The target is 1,3-beta-glucan synthase from flowering plants (Mesangiospermae), possibly just one domain of it.

Target sequence: MATFSMEVFDNEVVPSTLSSIAPILRVTAEIEPERPRVAYLCRFYAFEKAHRLDQNSIGRGVRQFKMALLQRLEKDNSPSLAKRVEKSDAREIESFYQQYYENYVRALDKGEQADRAQLGKAYQTAGVLFEVLRAVNKNEKVEEVNPEVRAHCLL

Starting nanobody, numbered sequentially along the chain: QVQLQESGGGLVQAGGSLRLSCAASGSINSIISMGWYRQAPGKEREFVAGIRSTGRTGYADSVKGRFTISRDNDTVYLQMNSLKPEDTAVYYCAAYTRLTDLDDSDADYWGQGTQVTVSS

Modelled complex:
């Protein structure tokens, strides 16, 4: 059987053992035209997570997929791959998260009239941005987290 | 686990060339970057050159244009041309399993070092 059962990013199929990376890369692709720095941080997070999930690239296709992610990160305008996270990065990610969270709440308020696809997409996008924001905040000292962000975490 | 074995050091006249090799073995697929450092007596260890698994390279300003780092599967090479007495040092191979700026404090594995001596 010659079918692709998995998503393709940067001309590589997402390995089954790295399936949790696919949502992150979908969000990355969606936001990249509007916020290339946020997209870069999402892609960087996706690589780090993929590497943690299979450090020795034991899974089928994992080595090729991780290589493709790393090559894409190197082609972005800011070639420093170890550039430190700045406070403005966290605020920019939080702004996008807030936008998607508000869209999700607004879609829920429509009840039976809600577009289920739009609702699902908003929820998944918000989840990815929150995950990345949490990783960024661990690399910076941040005194407070917005209560709405914490509410999403409890879901 | 990764093991690194350097070779190719020795004594050479100023203006000469040497080629260092670093063979990696073990869990080599976990390596994101490899690099060369050097330490002269009484001085701090300093970055010389690095190469990522993608082939991207970086060099210290003091060696740009004279040294070339390259990789062939599990072996990393440092071609050193136009050698100067200032290049005299023990050269160490290092490997990284995380995406870093190649600070020596972030290296996960080190070789034992190979002596390079450049006579005037």
């Amino acid at each position: 059987m010659a079918t692709f059962s998995m998503e393709v990013f940067d001309n590589e199929v997402v390995p089954s053992t790295l399936s949790s990376i696919a949502p992150i890369l979908r969000v990355t692709a969606e936001i990249e035209p509007e916020r290339p720095r946020v997209a870069y941080l999402c892609r960087f997070y996706a690589f780090e997570k993929a590497h943690r999930l299979d450090q020795n690239s034991i899974g089928r296709g994992v080595r090729q997929f991780k290589m493709a992610l790393l090559q894409r990160l190197e082609k972005d305008n800011s070639p420093s791959l170890a550039k430190r996270v700045e406070k403005s990065d966290a605020r920019e990610i939080e702004s996008f998260y807030q936008q998607y969270y508000e869209n999700y709440v607004r879609a829920l308020d429509k009840g039976e009239q809600a577009d289920r696809a739009q609702l699902g997409k908003a929820y998944q996008t918000a989840g990815v941005l929150f995950e990345v924001l949490r990783a960024v905040n661990k690399n910076e000292k941040v005194e407070e987290v917005n209560p709405e962000v914490r509410a999403h975490c409890l879901l | 686990q990764v093991q690194l074995q350097e070779s190719g050091g020795g004594l050479v006249q100023a203006g000469g060339s040497l080629r260092l090799s670093c063979a990696a073995s073990g869990s080599i697929n976990s390596i994101i970057s490899m690099g060369w450092y050097r330490q002269a007596p009484g001085k701090e260890r300093e970055f010389v050159a690095g190469i990522r698994s993608t082939g991207r390279t970086g060099y210290a300003d003091s060696v740009k244009g004279r040294f070339t780092i390259s990789r062939d599967n599990d072996t990393v090479y440092l071609q050193m041309n136009s050698l100067k007495p200032e290049d005299t040092a023990v050269y160490y191979c290092a490997a990284y399993t995380r995406l870093t700026d190649l600070d020596d404090s972030d290296a996960d594995y080190w070789g034992q070092g190979t002596q390079v001596t450049v006579s005037s």

All structures and binding effects here were computed rather than measured, and they may be mistaken.

The first round made S27→Y/D101→Y in the binder. S27, in CDR1, only grazed the target's N56, while D101, in CDR3, rested against its A82. Computed binding went up, and the pair became the running best. In a shifted pose, Y27 still only brushed N56, but Y101 lay against the target's Y40 and F44; the binder's R52 and R56 lost touch with target L81 and P79, respectively. The new aromatic contacts may explain the gain, although neither mutation was tested alone.

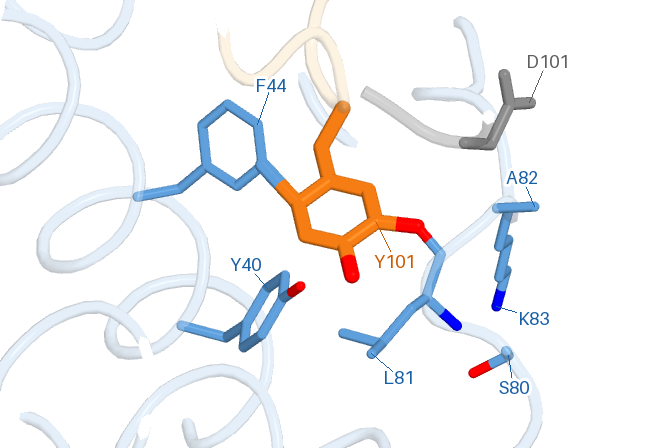
D101→Y near target Y40, F44 and A82, with the old side chain gray, the new one orange and the target's residues blue. The close-ups each come from a single predicted structure, whose polar contacts are dashed; some don't hold up in repeat predictions, and the text doesn't count them.

Round two tried L99→F/L102→P in CDR3. L99 sat against the target's F44, F47 and L70, and L102 against its F44, V85 and A135. The pair was computed to be strongly unfavorable. No reliable pose emerged. Phenylalanine may have been too bulky for the hydrophobic patch, or proline may have bent the loop away from it.

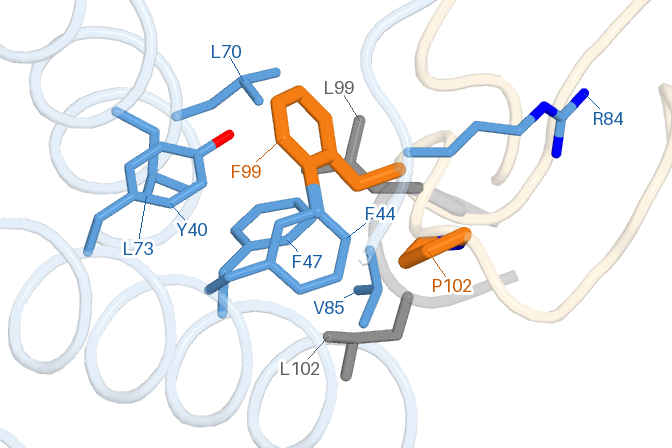
L99→F/L102→P with target F44, F47, L70 and V85.

Next came T54→G/R56→H in CDR2. T54 touched the target's M67, L70, Q71 and E74 and hydrogen-bonded to E74, while R56 leaned on E74 and bonded to its backbone. Computed binding fell sharply, and the binder could not be placed with confidence. Glycine has neither threonine's hydroxyl nor its methyl group, a plausible cost at such a well-connected position, though histidine may have contributed.

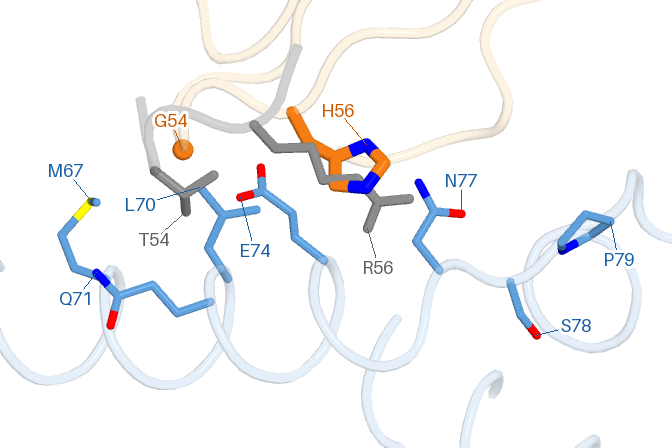
T54→G/R56→H with target M67, L70, Q71 and E74.

In round four, I32→M/L102→F changed a CDR1 residue lying against the target's F47 and H51, along with the leucine beside its F44, V85 and A135. The result was computed to be very unfavorable, with no dependable pose. Both replacements were hydrophobic, which suggests that shape mattered as well as greasiness at one or both sites.

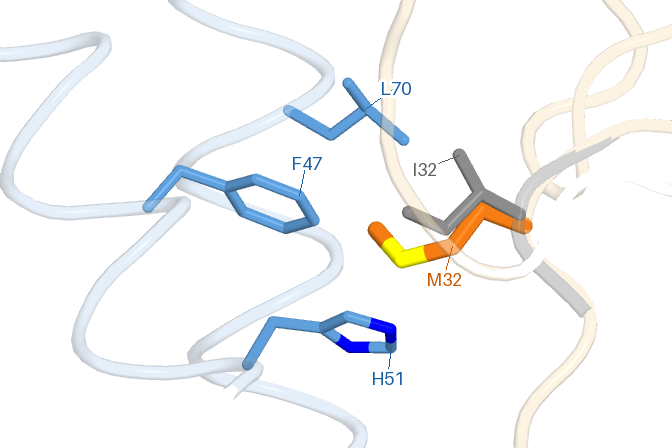
I32→M beside target F47, H51 and L70.

R52→P/L102→R followed. The binder's R52, in CDR2, formed a salt bridge with the target's E74, and L102 held its hydrophobic contacts around target F44. Computed binding dropped steeply, leaving the pose uncertain. Proline could not supply the salt bridge, and arginine brought a charge to a nonpolar spot; either could have been responsible.

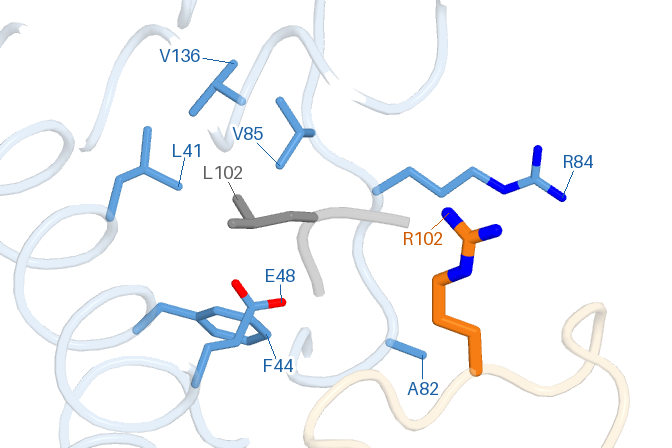
L102→R among target F44, E48, R84 and V85.

Round six paired R52→N/Y101→P, replacing the binder's salt-bridge partner for target E74 and the tyrosine against target Y40 and F44. Again computed binding went far down, and no trustworthy pose was found. Asparagine is short and neutral, so losing the charge pair was a plausible cause, but proline's effect could not be separated from it.

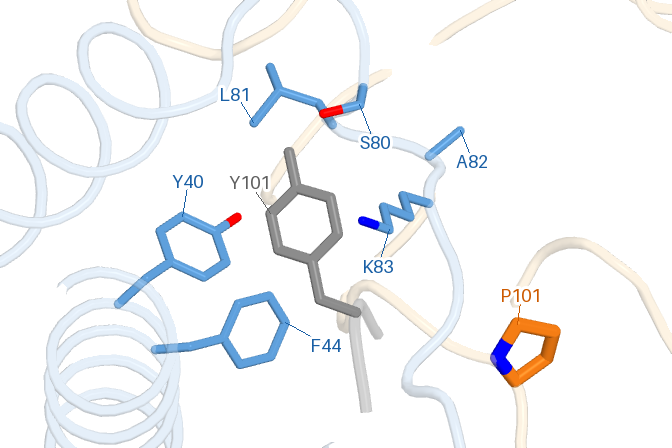
Y101→P near target Y40, F44 and A82.

Y27→S/N29→F then altered CDR1, where Y27 skimmed the target's N56 and N29 pressed against it. This was computed to be highly unfavorable and gave no convincing placement. Since the starting design already had serine at 27, suspicion fell more on phenylalanine, a large nonpolar ring facing a polar target loop.

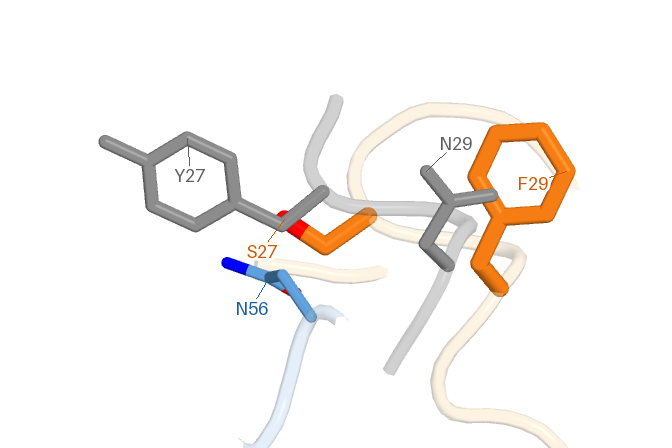
Y27→S/N29→F beside target N56.

Round eight tested Y27→L/L99→D. The binder's Y27 had only its faint contact with target N56, whereas L99 nestled against target F44, F47 and L70. Computed binding went down by a wide margin, without a reliable pose. A carboxylate is costly to bury among hydrophobic side chains, making D99 the likelier culprit.

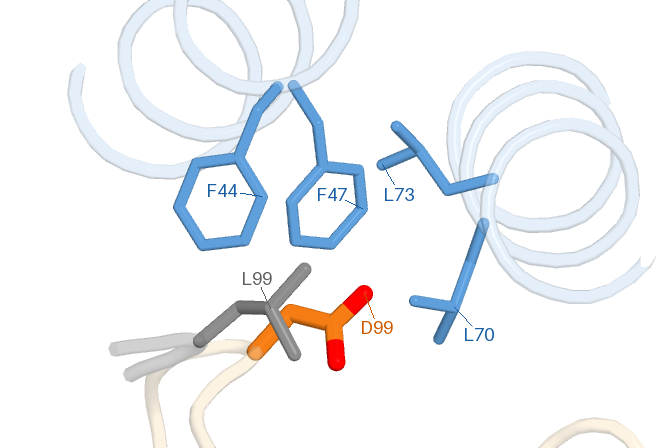
L99→D with target F44, F47, L70 and L73.

With T54→I/L99→I, the binder exchanged the threonine hydrogen-bonded to target E74 and the leucine on the target's F44, F47 and L70 patch. The combination was computed to be strongly unfavorable, and its pose was unresolved. Isoleucine lacks threonine's hydroxyl and branches closer to the backbone than leucine, so it may have cost a hydrogen bond, a close fit, or both.

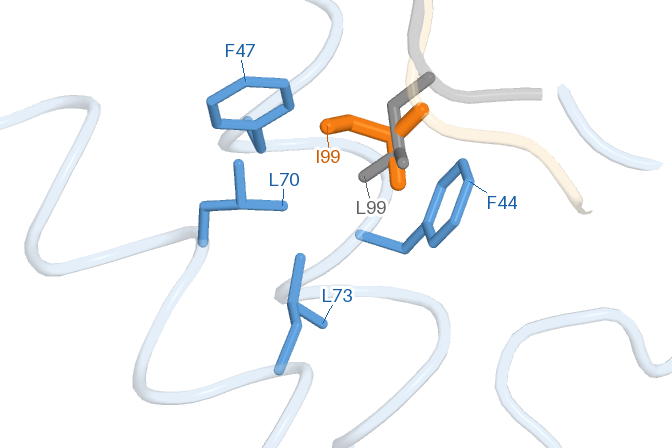
L99→I with target F44, F47, L70 and L73.

Round ten made R56→K/Y101→D. The binder's R56 was bonded to the backbone of target E74, and Y101 lay against target Y40 and F44. Computed binding stayed about level, so the running best was kept. The pose moved: K56 touched E74 and bonded to the backbone of target S78, while D101 only grazed target A82, K83 and R84. The tyrosine's aromatic contacts thus seemed dispensable, unless lysine compensated for them.

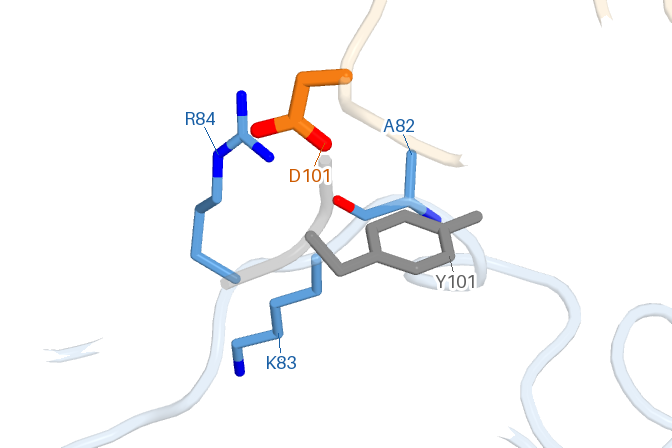
Y101→D near target A82, K83 and R84.

Y27→G/L99→V came next, at the binder positions that brushed target N56 and filled the patch of target F44, F47 and L70. Computed binding went down, and no pose could be trusted. Valine may have been too short to take leucine's place, while glycine could have loosened CDR1.

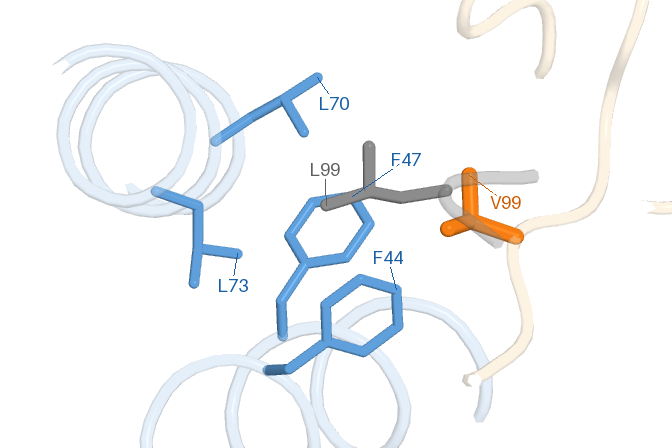
L99→V with target F44, F47, L70 and L73.

Round twelve introduced I32→V/T100→I. The binder's I32 contacted target F47 and H51, and T100, in CDR3, made marginal contact with target F44. The mutations were computed to be unfavorable, again without a clear pose. Trimming a carbon from I32 may have loosened its fit, though the larger residue at 100 could also have interfered.

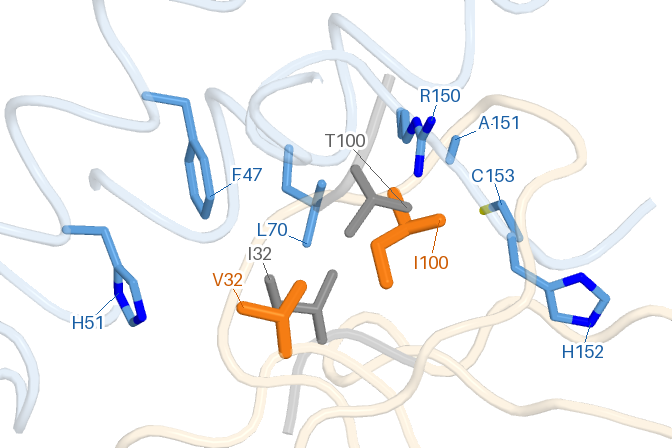
I32→V/T100→I with target F47, H51, R150 and A151.

In round thirteen came S53→I/T97→I. S53, in CDR2, scarcely reached the target's M67 and L70, and T97, in CDR3, hydrogen-bonded through its backbone to target H51. The pair was computed to be favorable and became the running best. I53 now sat firmly against M67 and L70, and I97 kept the backbone bond. As the pose shifted, the binder's R52 gained hydrogen bonds to the backbone of target L154 and L155, and R56 to that of target C153, while Y101 left target F44. Better coverage of the hydrophobic helix face by I53 was a likely contributor, though it was never isolated.

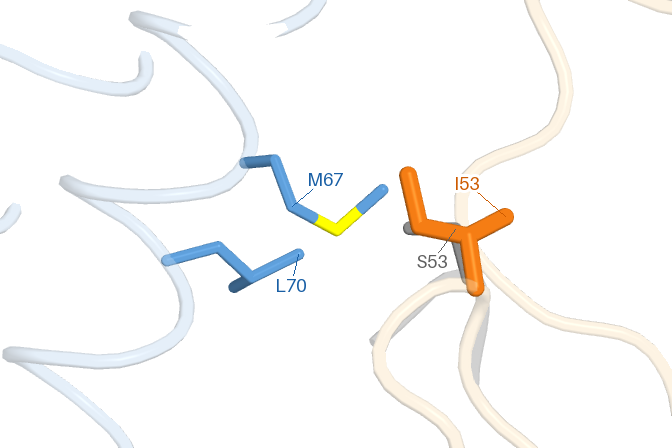
S53→I beside target M67 and L70.

Round fourteen applied Y27→S/Y101→P. The binder's Y27 still just skimmed target N56. Y101 by now bonded to the backbone of target A82 and R84 and touched R84, R150, L154 and L155. Computed binding rose, making this the running best. S27 grazed N56, P101 rested against target A151 and L154, and the bonds from binder R52 and R56 to target residues 153–155 disappeared. These contacts did not explain the gain, though proline may have stiffened CDR3 helpfully. Both mutations had appeared in unfavorable pairs, which pointed toward their earlier partners, R52→N and N29→F, although the surrounding design had also changed.

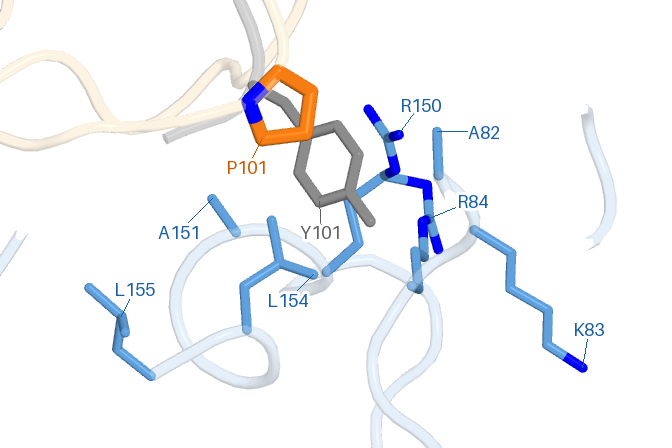
Y101→P near target R84, A151, L154 and L155.

N29→D/R56→L was tried next. The binder's N29 touched target N56 and R63 and hydrogen-bonded to R63, while R56 leaned on target E74. Computed binding was essentially unchanged, and the running best stood. In a shifted pose, D29 formed a salt bridge with R63 and still touched N56, L56 stayed against E74, and binder R52 and L99 picked up target L81. Position 56 apparently did not need a positive charge, unless the new salt bridge offset its loss.

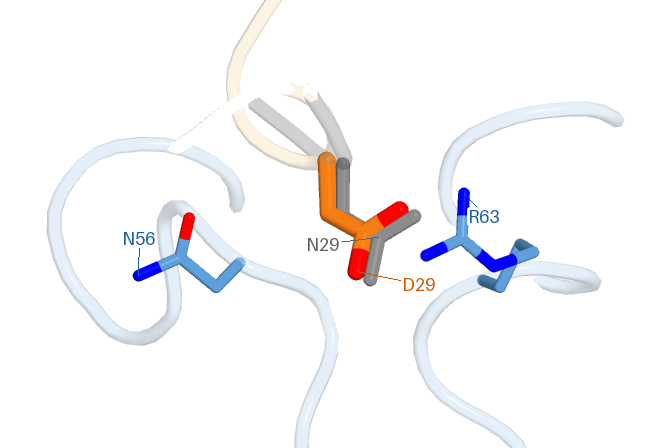
N29→D with target N56 and R63.

Round sixteen made S27→N/R52→F. The binder's S27 lightly touched target N56, while R52 lay along target L70 and formed its salt bridge with E74. Computed binding went sharply down, with no credible pose. Phenylalanine could offer hydrophobic contact but no charge, so, as with proline and asparagine at 52, the missing salt bridge was the likely problem.

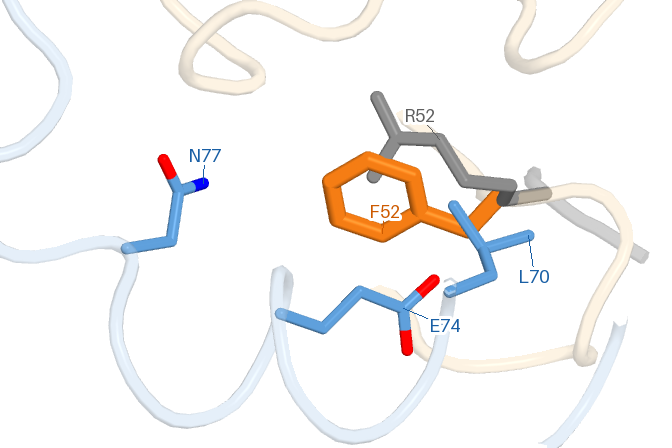
R52→F with target L70, E74 and N77.

The best design overall came from round fourteen and differed from the start by S53→I/T97→I/D101→P. Its computed binding was far above the start's, with moderate confidence in the modelled interface.

Final sequence: QVQLQESGGGLVQAGGSLRLSCAASGSINSIISMGWYRQAPGKEREFVAGIRITGRTGYADSVKGRFTISRDNDTVYLQMNSLKPEDTAVYYCAAYIRLTPLDDSDADYWGQGTQVTVSS

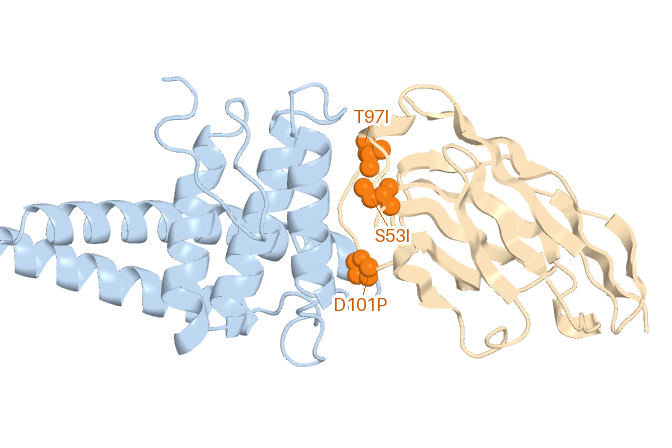
The whole final complex, with the target pale blue, the binder pale orange and the side chains that differ from the start as orange spheres.

The predictions favored a binder that covered the target's hydrophobic helical surface with closely fitting aliphatic side chains: L99 against target F44, F47 and L70, I32 against target F47 and H51, and I53 against target M67 and L70. They also favored meeting target E74 with both a positive charge, from R52, and a hydroxyl, from T54. Toward the edge, a small polar residue at binder position 29 suited target N56 and R63, the backbones of binder S30 and I97 bonded to target H51, and a compact P101 fitted beside target A151 and L154. Binder positions 27, 56 and 101 accepted more than one kind of side chain.

The changes to avoid, by these predictions, were removing the charge at binder position 52 or the hydroxyl at 54, placing a bulky ring at 29, and altering the shape or polarity of I32, L99 or L102. Because every mutation was tested with a partner, these preferences remain inferences from pairs.